User: This site sets a mixed chemical problem: a greasy helix face, strands whose backbone can hydrogen-bond, and loops carrying both acids and bases. A binder has to bury oil without stranding charge. The target is an acyl-CoA hydrolase from Halobacteria, possibly just one domain of it.
Target sequence: MRLIDSYTETSEVVMPDETNNLGRALGGWVLHRMDLGGVVAARRFAQSQVVTASIDRVDFHAPIDLGDIVVLTAYVYDVGETSMQVRVDVTAERPSEGVERDTASSHLTFVAIDDAERVQSVPELTVETAEERRLREAARNGEPAAPTQ
The binder is a 74-residue helical miniprotein.
Starting binder sequence: SFDEDVAEFLRRIIKFNLRLLKRRHPDKKEEVDKLKKKAQDLMKEVEEDIKNGKLDLEEFMEKYSKIAKEMLAV

Predicted complex (target, then binder):
């Protein structure tokens, strides 16, 4: 399974019920979206159910506010026998300002499971192109990255 | 608070993985019970810190990461 085949991008607008009284996105909401984005990337890679085994230290670089457009990217950059490491990056854009901000990032570990919730093997990770090598190295270094074009 | 919301989410991840760990390794009861106790102690510590307005998210996340690594090693 190629690194790029796991790449996931989603976008959504922060709604009032996802914020505190000051219009700031709740930390649990942000982390939940990051976990869900990681699940999508990991399920695409494993072609099975997955569970979140760990969330490495989450870095919250900037606040996310009501009405921001949140873009979340995720991809599998490393694998063990039954586990997958996923890099997740979150950016926010306020439409009236047109400026994107890096707001959160994390490394998540997922484990592949079958329908009986037993652990199973994951496909081998293949990194074939210079682009895929760049993405893997960026993730290992804790740096945001996206496919070009 | 923001920090408390993040800590609450990580507590849910711990609880879910403990359930799976017990199911996946029925023959390693002693090891799983040790990890369960460590996780329960951490979750109790976090609950007390939240109640007292003293949550240190960075410290909690470091302790969480250590336990998560131990669970993966079983």
């Amino acid at each position: 399974m190629r690194l790029i085949d796991s790449y996931t991008e989603t976008s959504e607008v922060v709604m009032p019920d996802e914020t505190n009284n000051l219009g700031r996105a709740l930390g649990g909401w942000v982390l939940h979206r990051m976990d869900l984005g990681g699940v999508v990337a990991a399920r695409r890679f494993a072609q099975s159910q997955v569970v979140t085994a760990s969330i490495d230290r989450v870095d919250f670089h900037a606040p996310i506010d009501l009405g921001d457009i949140v873009v979340l990217t995720a991809y599998v950059y490393d694998v063990g026998e039954t586990s997958m490491q996923v890099r997740v990056d979150v950016t926010a854009e306020r439409p009236s300002e047109g400026v994107e901000r890096d707001t959160a990032s994390s490394h998540l570990t997922f484990v592949a499971i079958d329908d009986a919730e037993r652990v199973q093997s994951v496909p081998e990770l293949t990194v074939e192109t210079a682009e895929e090598r760049r993405l893997r190295e960026a993730a290992r270094n804790g740096e945001p990255a996206a496919p070009t074009q | 608070s923001f920090d408390e919301d993040v800590a609450e989410f990580l507590r849910r991840i711990i609880k879910f993985n403990l359930r799976l760990l017990k199911r996946r390794h029925p023959d390693k009861k002693e090891e799983v019970d040790k990890l369960k106790k460590k996780a329960q102690d951490l979750m109790k510590e976090v609950e007390e810190d939240i109640k007292n307005g003293k949550l240190d998210l960075e410290e909690f996340m470091e302790k969480y990461s250590k336990i998560a690594k131990e669970m993966l090693a079983v």
What are the effects of mutations judged on?

Advisor: On computation alone: the structures are predicted, and each mutation's effect is inferred from how a structure prediction model scores the interface, not measured. Binder helices 1 and 3 form the modelled interface, and the starting sequence is the first working design.

User: Start with binder helix 3. What does the mutant Tyr64Arg do?

Advisor: The modelled interaction gets weaker, so Tyr64 stays. In the working design, this tyrosine rests against the target's Ile55 and its side chain hydrogen-bonds to that residue's backbone. The arginine has no reliably predicted placement. A likely reason is that a charged side chain suits the contact with Ile55 less well than an aromatic ring.

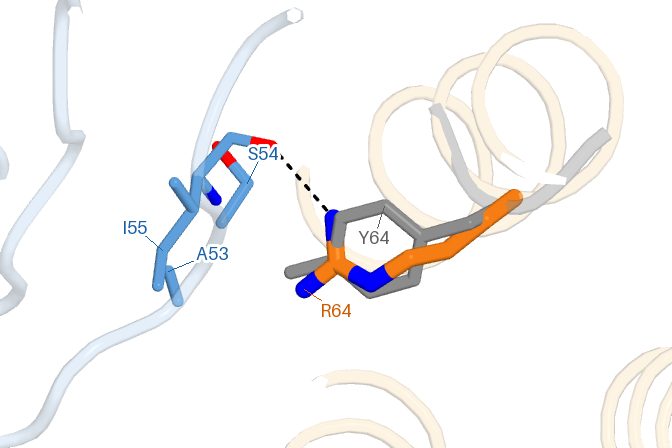
Binder mutation Tyr64Arg near target residues Ala53, Ser54 and Ile55, with the old side chain in gray, the new one in orange and the target in blue. Each close-up shows one of several predicted models, with close polar atoms joined by dashes; only those that persist from model to model count as bonds in the text.

User: Next, a double mutant: Ile13Leu in helix 1 with Ala68Tyr in helix 3?

Advisor: Again the modelled interaction weakens, and the working design is kept. Ile13 sits against the target's Thr52, and Ala68 against its Ser54. Neither replacement is placed with confidence. Tyrosine is far bulkier than alanine, so crowding at Ser54 is plausible, but the pair can't be separated here.

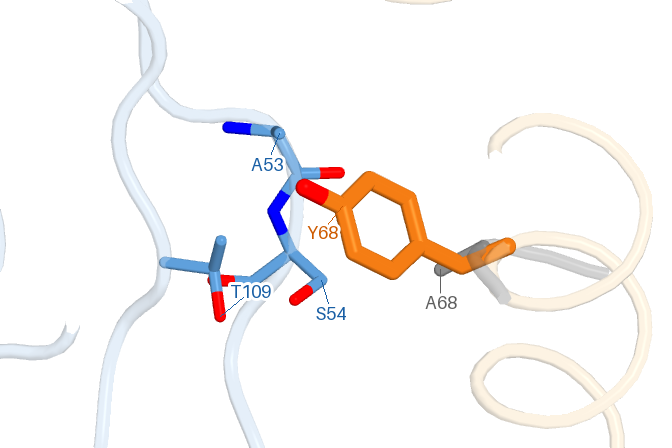
Binder mutation Ala68Tyr laid onto the earlier design's pose, near target residues Ala53, Ser54 and Thr109.

User: What about Leu10Asp, in helix 1?

Advisor: This mutant has a weaker modelled interaction too, and Leu10 remains. Leu10 lies against two greasy target residues, Leu31 and Ile55. The aspartate's position is uncertain in the prediction. Probably a negative charge pays a price for being placed among hydrocarbon side chains.

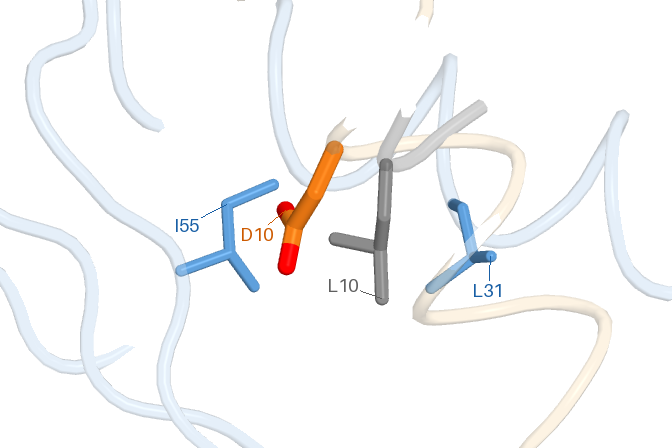
Binder mutation Leu10Asp near target residues Leu31 and Ile55.

User: And Phe2Tyr together with Arg23Leu, both in helix 1?

Advisor: Weaker, by the model's account, so neither is carried forward. Phe2 covers the target's Leu26, Gly27 and Phe60, while Arg23 forms a salt bridge with its Glu117. Leucine has no charge with which to keep that bridge, which may explain part of the loss. The tyrosine's share is unknown, since the mutant has no dependable pose.

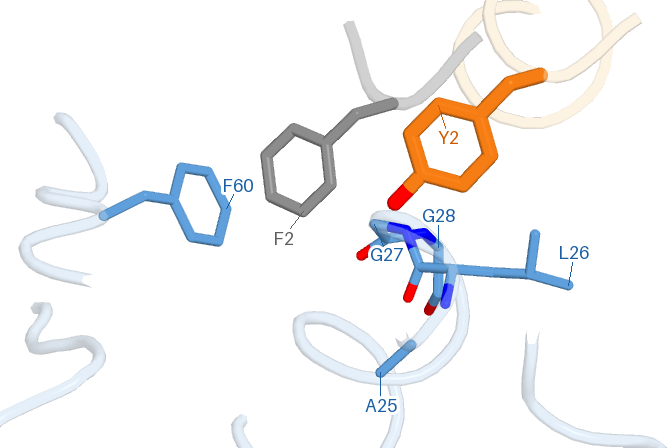
Binder mutation Phe2Tyr laid onto the earlier design's pose, near target residues Ala25, Leu26, Gly27, Gly28 and Phe60.

User: Suppose Phe2 becomes glutamate instead, alongside Tyr64Met?

Advisor: The modelled interaction stays about the same, and the working design is not replaced. Glu2 keeps only the contact with the target's Leu26, and Met64 has no steady contact, so the tyrosine's hydrogen bond is gone. The binder also shifts: Asp5 and Val6 lose contacts, while Phe16 reaches the target's Ala53 and Val111 and Asn17 hydrogen-bonds to the backbone of Ala53. Those gains may offset the losses.

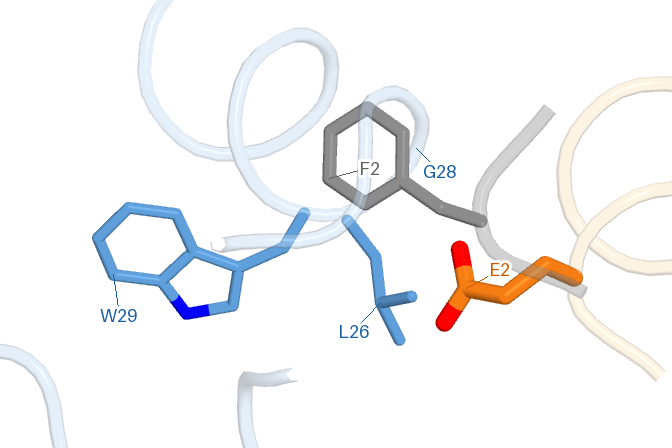
Binder mutation Phe2Glu, with the old binder laid onto the new pose, near target residues Leu26, Gly28 and Trp29.

User: Back to position 13, with Ile13Phe plus Arg19Ser?

Advisor: The model predicts a weaker interaction, and both original residues stay. Ile13 touches the target's Thr52; Arg19, also in helix 1, has no steady contact in this design. Phenylalanine is larger and may not fit where isoleucine does, though the pose is too uncertain to show it, and the serine could contribute.

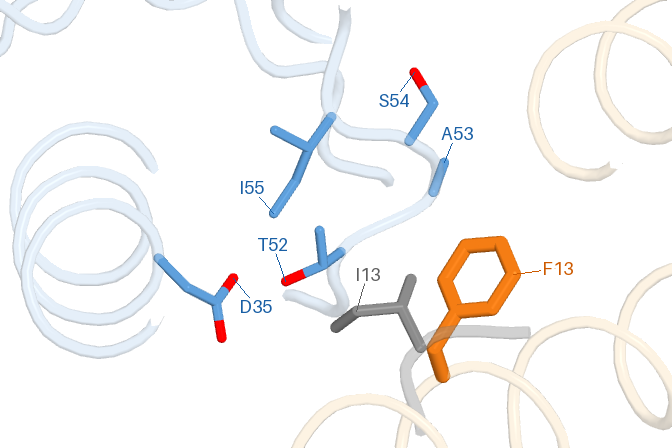
Binder mutation Ile13Phe near target residues Asp35, Thr52, Ala53, Ser54 and Ile55.

User: In helix 3, what happens with Glu58Trp and Tyr64Leu combined?

Advisor: The modelled interaction weakens once more, leaving the working design as it was. Glu58 makes no steady contact to begin with, whereas Tyr64 touches the target's Ile55 and bonds to its backbone. Leucine is greasy enough for the contact but cannot make the side-chain hydrogen bond, a possible cause. What the tryptophan does is unclear.

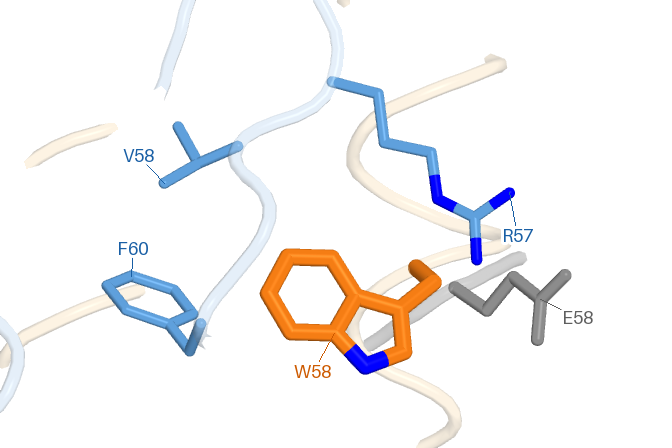
Binder mutation Glu58Trp laid onto the earlier design's pose, near target residues Arg57, Val58 and Phe60.

User: Then Phe2Met with Phe16Ser, two helix 1 aromatics replaced at once?

Advisor: That mutant is also weaker in the model and is set aside. Phe2 covers the target's Leu26, Gly27 and Phe60, and Phe16 lies on its Val51. Serine is small and polar, so it probably leaves Val51 poorly covered. Methionine's part can't be told apart, and neither new side chain is placed reliably.

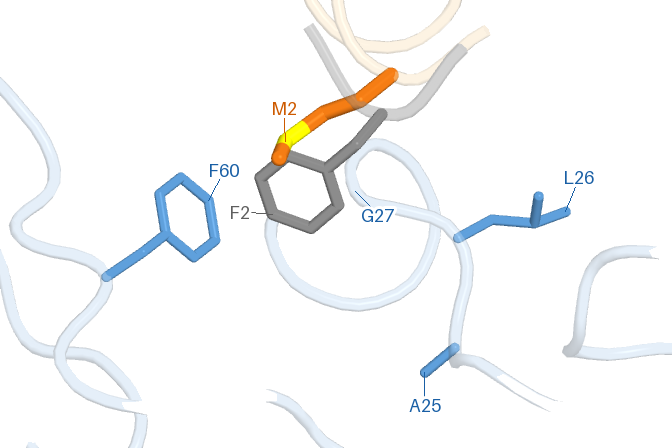
Binder mutation Phe2Met near target residues Ala25, Leu26, Gly27 and Phe60.

User: Glu58Asn and Met61Leu, neighbors in helix 3?

Advisor: The modelled interaction gets much stronger, and this double mutant becomes the working design. Asn58 now touches the target's Arg57 and its side chain hydrogen-bonds to the backbone of Val58, where glutamate had no steady contact. Leu61 meets the target's Ile55, Asp56 and Val58; methionine met only Val58. The pose shifts as well, with Leu20 reaching the target's Ile113 and Val119. The fuller contact with this loop is a reasonable explanation, but the two mutations share the credit.

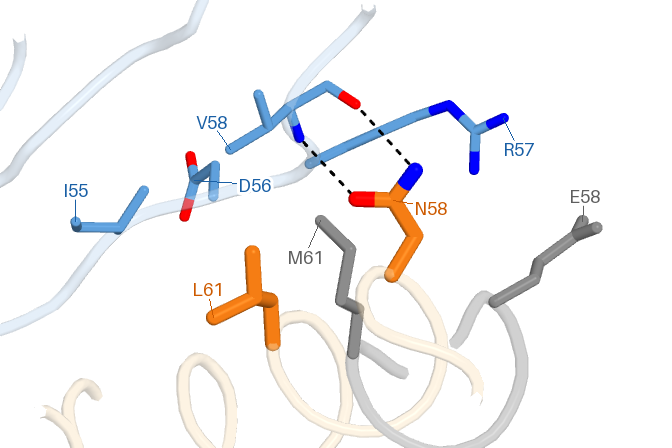
Binder mutations Met61Leu and Glu58Asn near target residues Ile55, Asp56, Arg57 and Val58.

User: With Asn58 and Leu61 in place, what does Ile13Asn do?

Advisor: It makes the modelled interaction much weaker, so Ile13 is retained. Isoleucine's contact with the target's Thr52 shrinks to almost nothing. This mutation stands alone, so the result points to position 13 itself: a polar amide is likely a poor substitute for a greasy side chain here. Farther away, Ser65 also loses its hydrogen bond to the backbone of the target's Ile55.

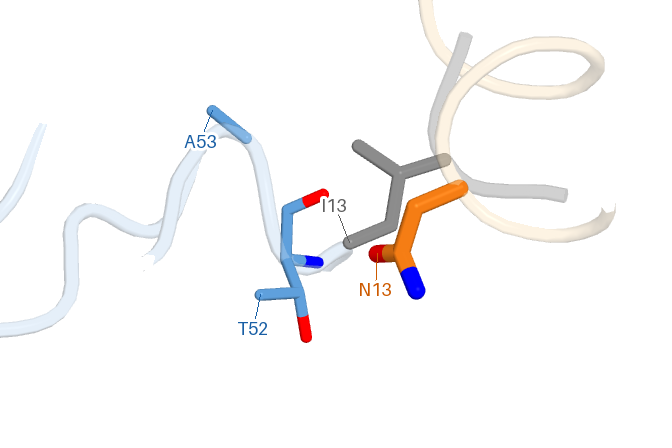
Binder mutation Ile13Asn near target residues Thr52 and Ala53.

User: Asn17 is polar already. What if it becomes tyrosine?

Advisor: Much weaker again in the model; Asn17 stays. Its side chain hydrogen-bonds to the backbone of the target's Thr52 and touches Ala53. Tyr17 keeps Ala53 and adds Val51, but the hydrogen bond disappears. Arg23 also loses its bonds to the backbone of the target's Ala116 and Glu117. Tyrosine's bulk may disturb this stretch, so extra surface contact doesn't make up for lost polar pairing.

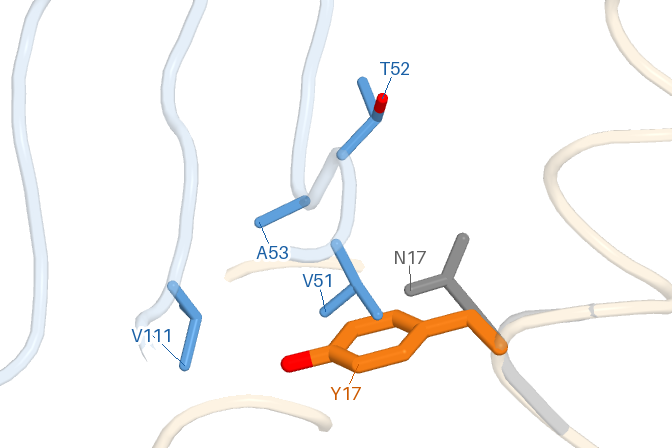
Binder mutation Asn17Tyr, with the old binder laid onto the new pose, near target residues Val51, Thr52, Ala53 and Val111.

User: Does Ser65Ala, in helix 3, remove useful hydrogen bonds too?

Advisor: It removes them, yet the modelled interaction is essentially unchanged, and the working design keeps its serine. Ser65 bonds to the target's Asp56 and to the backbone of Ile55; alanine can do neither and only grazes Ser54 and Asp56. Elsewhere, Ile13 gains the target's Ile55 while Asn17 loses Ala53. The serine's bonds therefore seem to add little that the rest of the interface can't replace.

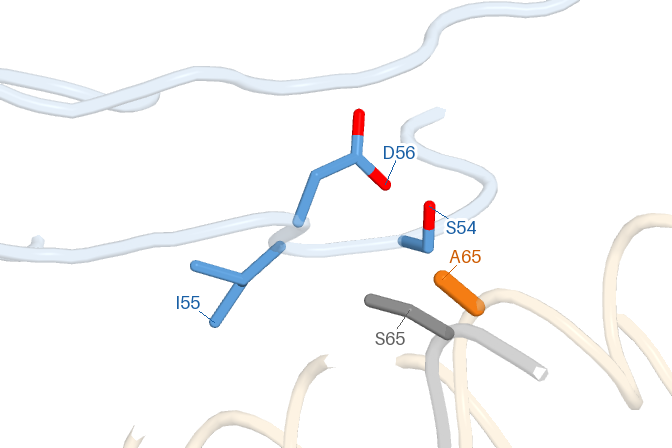
Binder mutation Ser65Ala near target residues Ser54, Ile55 and Asp56.

User: And Phe60Met, meaning the binder's own Phe60 in helix 3?

Advisor: The modelled interaction gets stronger, so Met60 joins Asn58 and Leu61 in the working design. Neither side chain at position 60 steadily touches the target. Around it, Phe2 gains the target's Leu26, Phe9 gains Leu31 and Leu61 gains Arg57, while Tyr64 and Ser65 lose hydrogen bonds to the target's backbone. The effect must be indirect, and the contacts don't say how it arises.

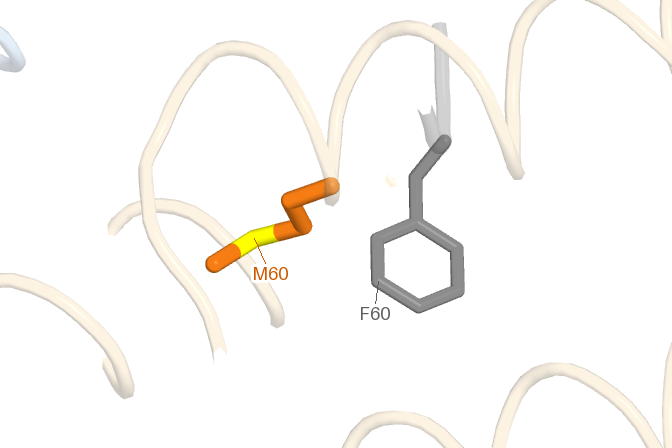
Binder mutation Phe60Met, with no target residue close enough to be drawn.

User: Now Phe9Tyr in helix 1 with Leu72Val in helix 3?

Advisor: The model gives a much weaker interaction, and the pair is dropped. Tyr9 keeps Phe9's contacts with the target's Leu31, Asp35 and Ile55, adds His32, and hydrogen-bonds to Asp35. Val72, though, hardly reaches the target's Ala53, which Leu72 had covered; the shorter side chain may be the reason. Lys69 also loses its salt bridge with the target's Asp56. How much the tyrosine matters remains open.

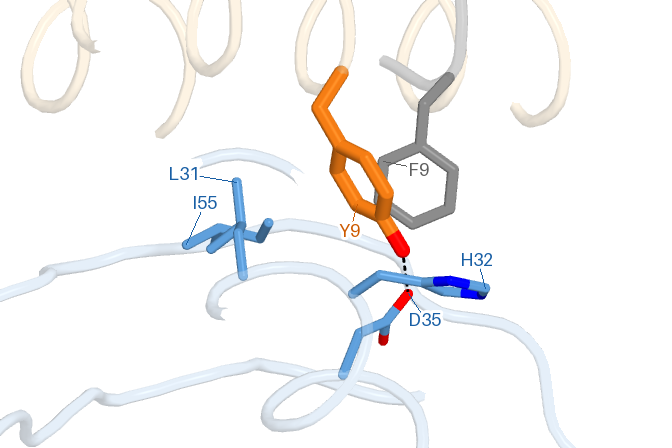
Binder mutation Phe9Tyr near target residues Leu31, His32, Asp35 and Ile55.

User: So try Phe9Tyr with Ile13Leu instead?

Advisor: Still weaker in the model, and not adopted. Tyr9 again bonds to the target's Asp35 but gives up Leu31 and Ile55, and Leu13 keeps Thr52 but loses Ala53. Arg19's salt bridge with the target's Glu117 goes too. One new hydrogen bond probably doesn't repay the lost greasy contact, though the mutations can't be judged separately.

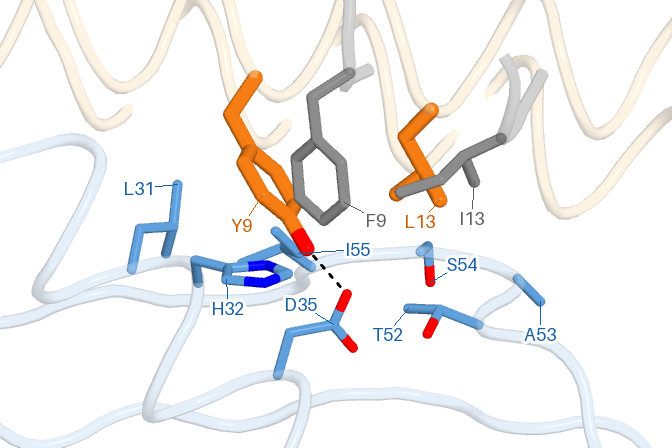
Binder mutations Phe9Tyr and Ile13Leu near target residues Leu31, His32, Asp35, Thr52, Ala53, Ser54 and Ile55.

User: What if Leu61 goes back to methionine, as Leu61Met?

Advisor: The modelled interaction becomes much weaker, so leucine stays. Leu61 touches the target's Leu31, Ile55, Asp56, Arg57 and Val58. Met61 holds on to Arg57 and Val58 and picks up the target's Phe60, but loses the other three. With nothing else mutated, this isolates leucine's value in the present design; its shape probably suits the spot better.

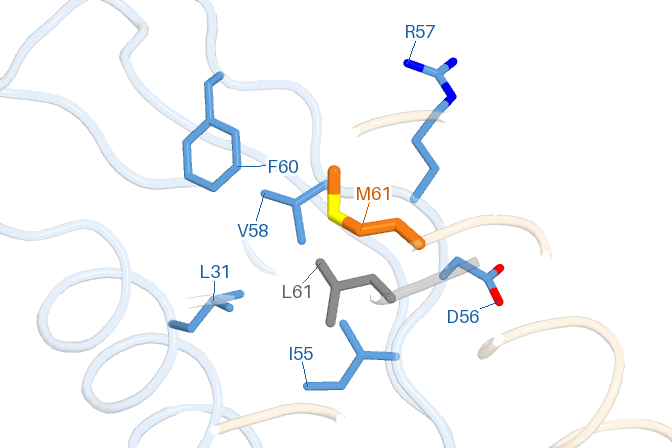
Binder mutation Leu61Met near target residues Leu31, Ile55, Asp56, Arg57, Val58 and Phe60.

User: Next door, Glu62Arg?

Advisor: Also much weaker by prediction, and Glu62 is kept. It forms a salt bridge with the target's Arg57. Arginine puts a positive charge where a negative one was paired with a positive partner, so repulsion is the likely problem. The new side chain has no steady contact, the pose moves, and Arg19 loses its own salt bridge with the target's Glu117.

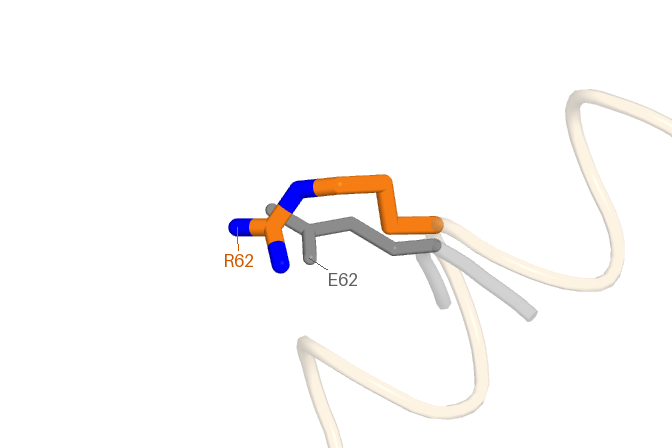
Binder mutation Glu62Arg, with the old binder laid onto the new pose and no target residue close enough to be drawn.

User: And Ile13Leu with Arg19Ala, both in helix 1?

Advisor: This pair leaves the modelled interaction much weaker, and the working design stands. Leu13 loses the target's Thr52 and Ala53, with only marginal contact to Asp35 and Ile55. Ala19 cannot form the salt bridge that Arg19 makes with Glu117. Losing that charge pairing is a plausible cause, but the leucine may be as much to blame.

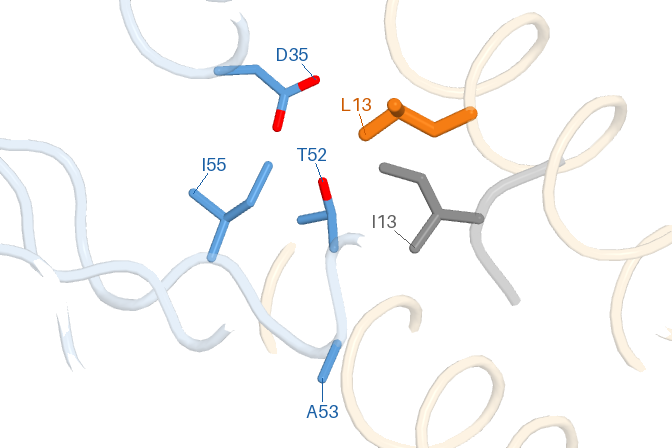
Binder mutation Ile13Leu near target residues Asp35, Thr52, Ala53 and Ile55.

User: Which design is the overall best, then?

Advisor: The one carrying Glu58Asn, Phe60Met and Met61Leu, whose modelled interaction is much stronger than the starting design's. Whether it binds in reality is unknown.
Final binder sequence: SFDEDVAEFLRRIIKFNLRLLKRRHPDKKEEVDKLKKKAQDLMKEVEEDIKNGKLDLNEMLEKYSKIAKEMLAV

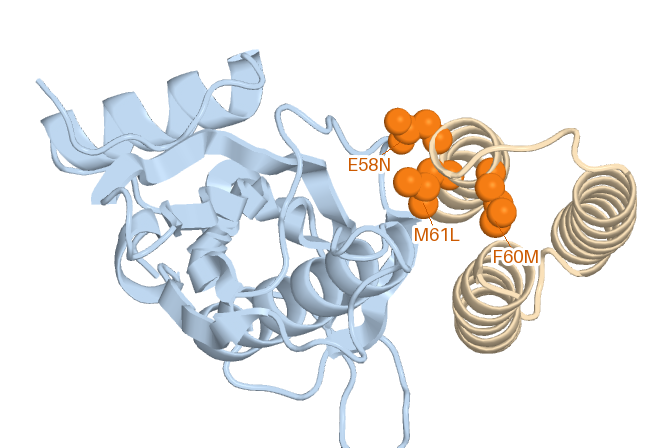
The whole final complex, with the target in pale blue, the binder in pale orange and the side chains that differ from the start as orange spheres.

User: What does this target want from a binder?

Advisor: The predictions favor a greasy core with polar groups placed only where they find partners. In helix 1, keep Phe9 against the target's Leu31 and Ile55, and Ile13 against Thr52 and Ala53. Asparagine at 13 is clearly unfavorable on its own; leucine and phenylalanine did poorly only in company, so their verdict is softer. Position 10 favors a nonpolar side chain over aspartate. Phe16 and Leu72 also look worth keeping, though their replacements were tested only in pairs. Phe2 is less settled, since glutamate there, paired with another mutation, made little difference.

In helix 3, Leu61 is the best supported choice, facing the target's loop from Ile55 to Val58. Asn58 adds a hydrogen bond beside it, but its separate value is untested. Met60 helps without touching the target.

For polar positions, match the partner. Asn17 should keep its bond to the backbone of Thr52, and Glu62 its pairing with Arg57. Arg19 near Glu117 and Lys69 near Asp56 follow the same logic, with less proof. Ser65 appears replaceable by alanine.

Avoid burying charge among greasy residues, reversing a salt bridge, or trading a well-fitted side chain for a bulkier one just to gain contact. A new hydrogen bond, like that of Tyr9, is no guarantee of a stronger predicted interaction.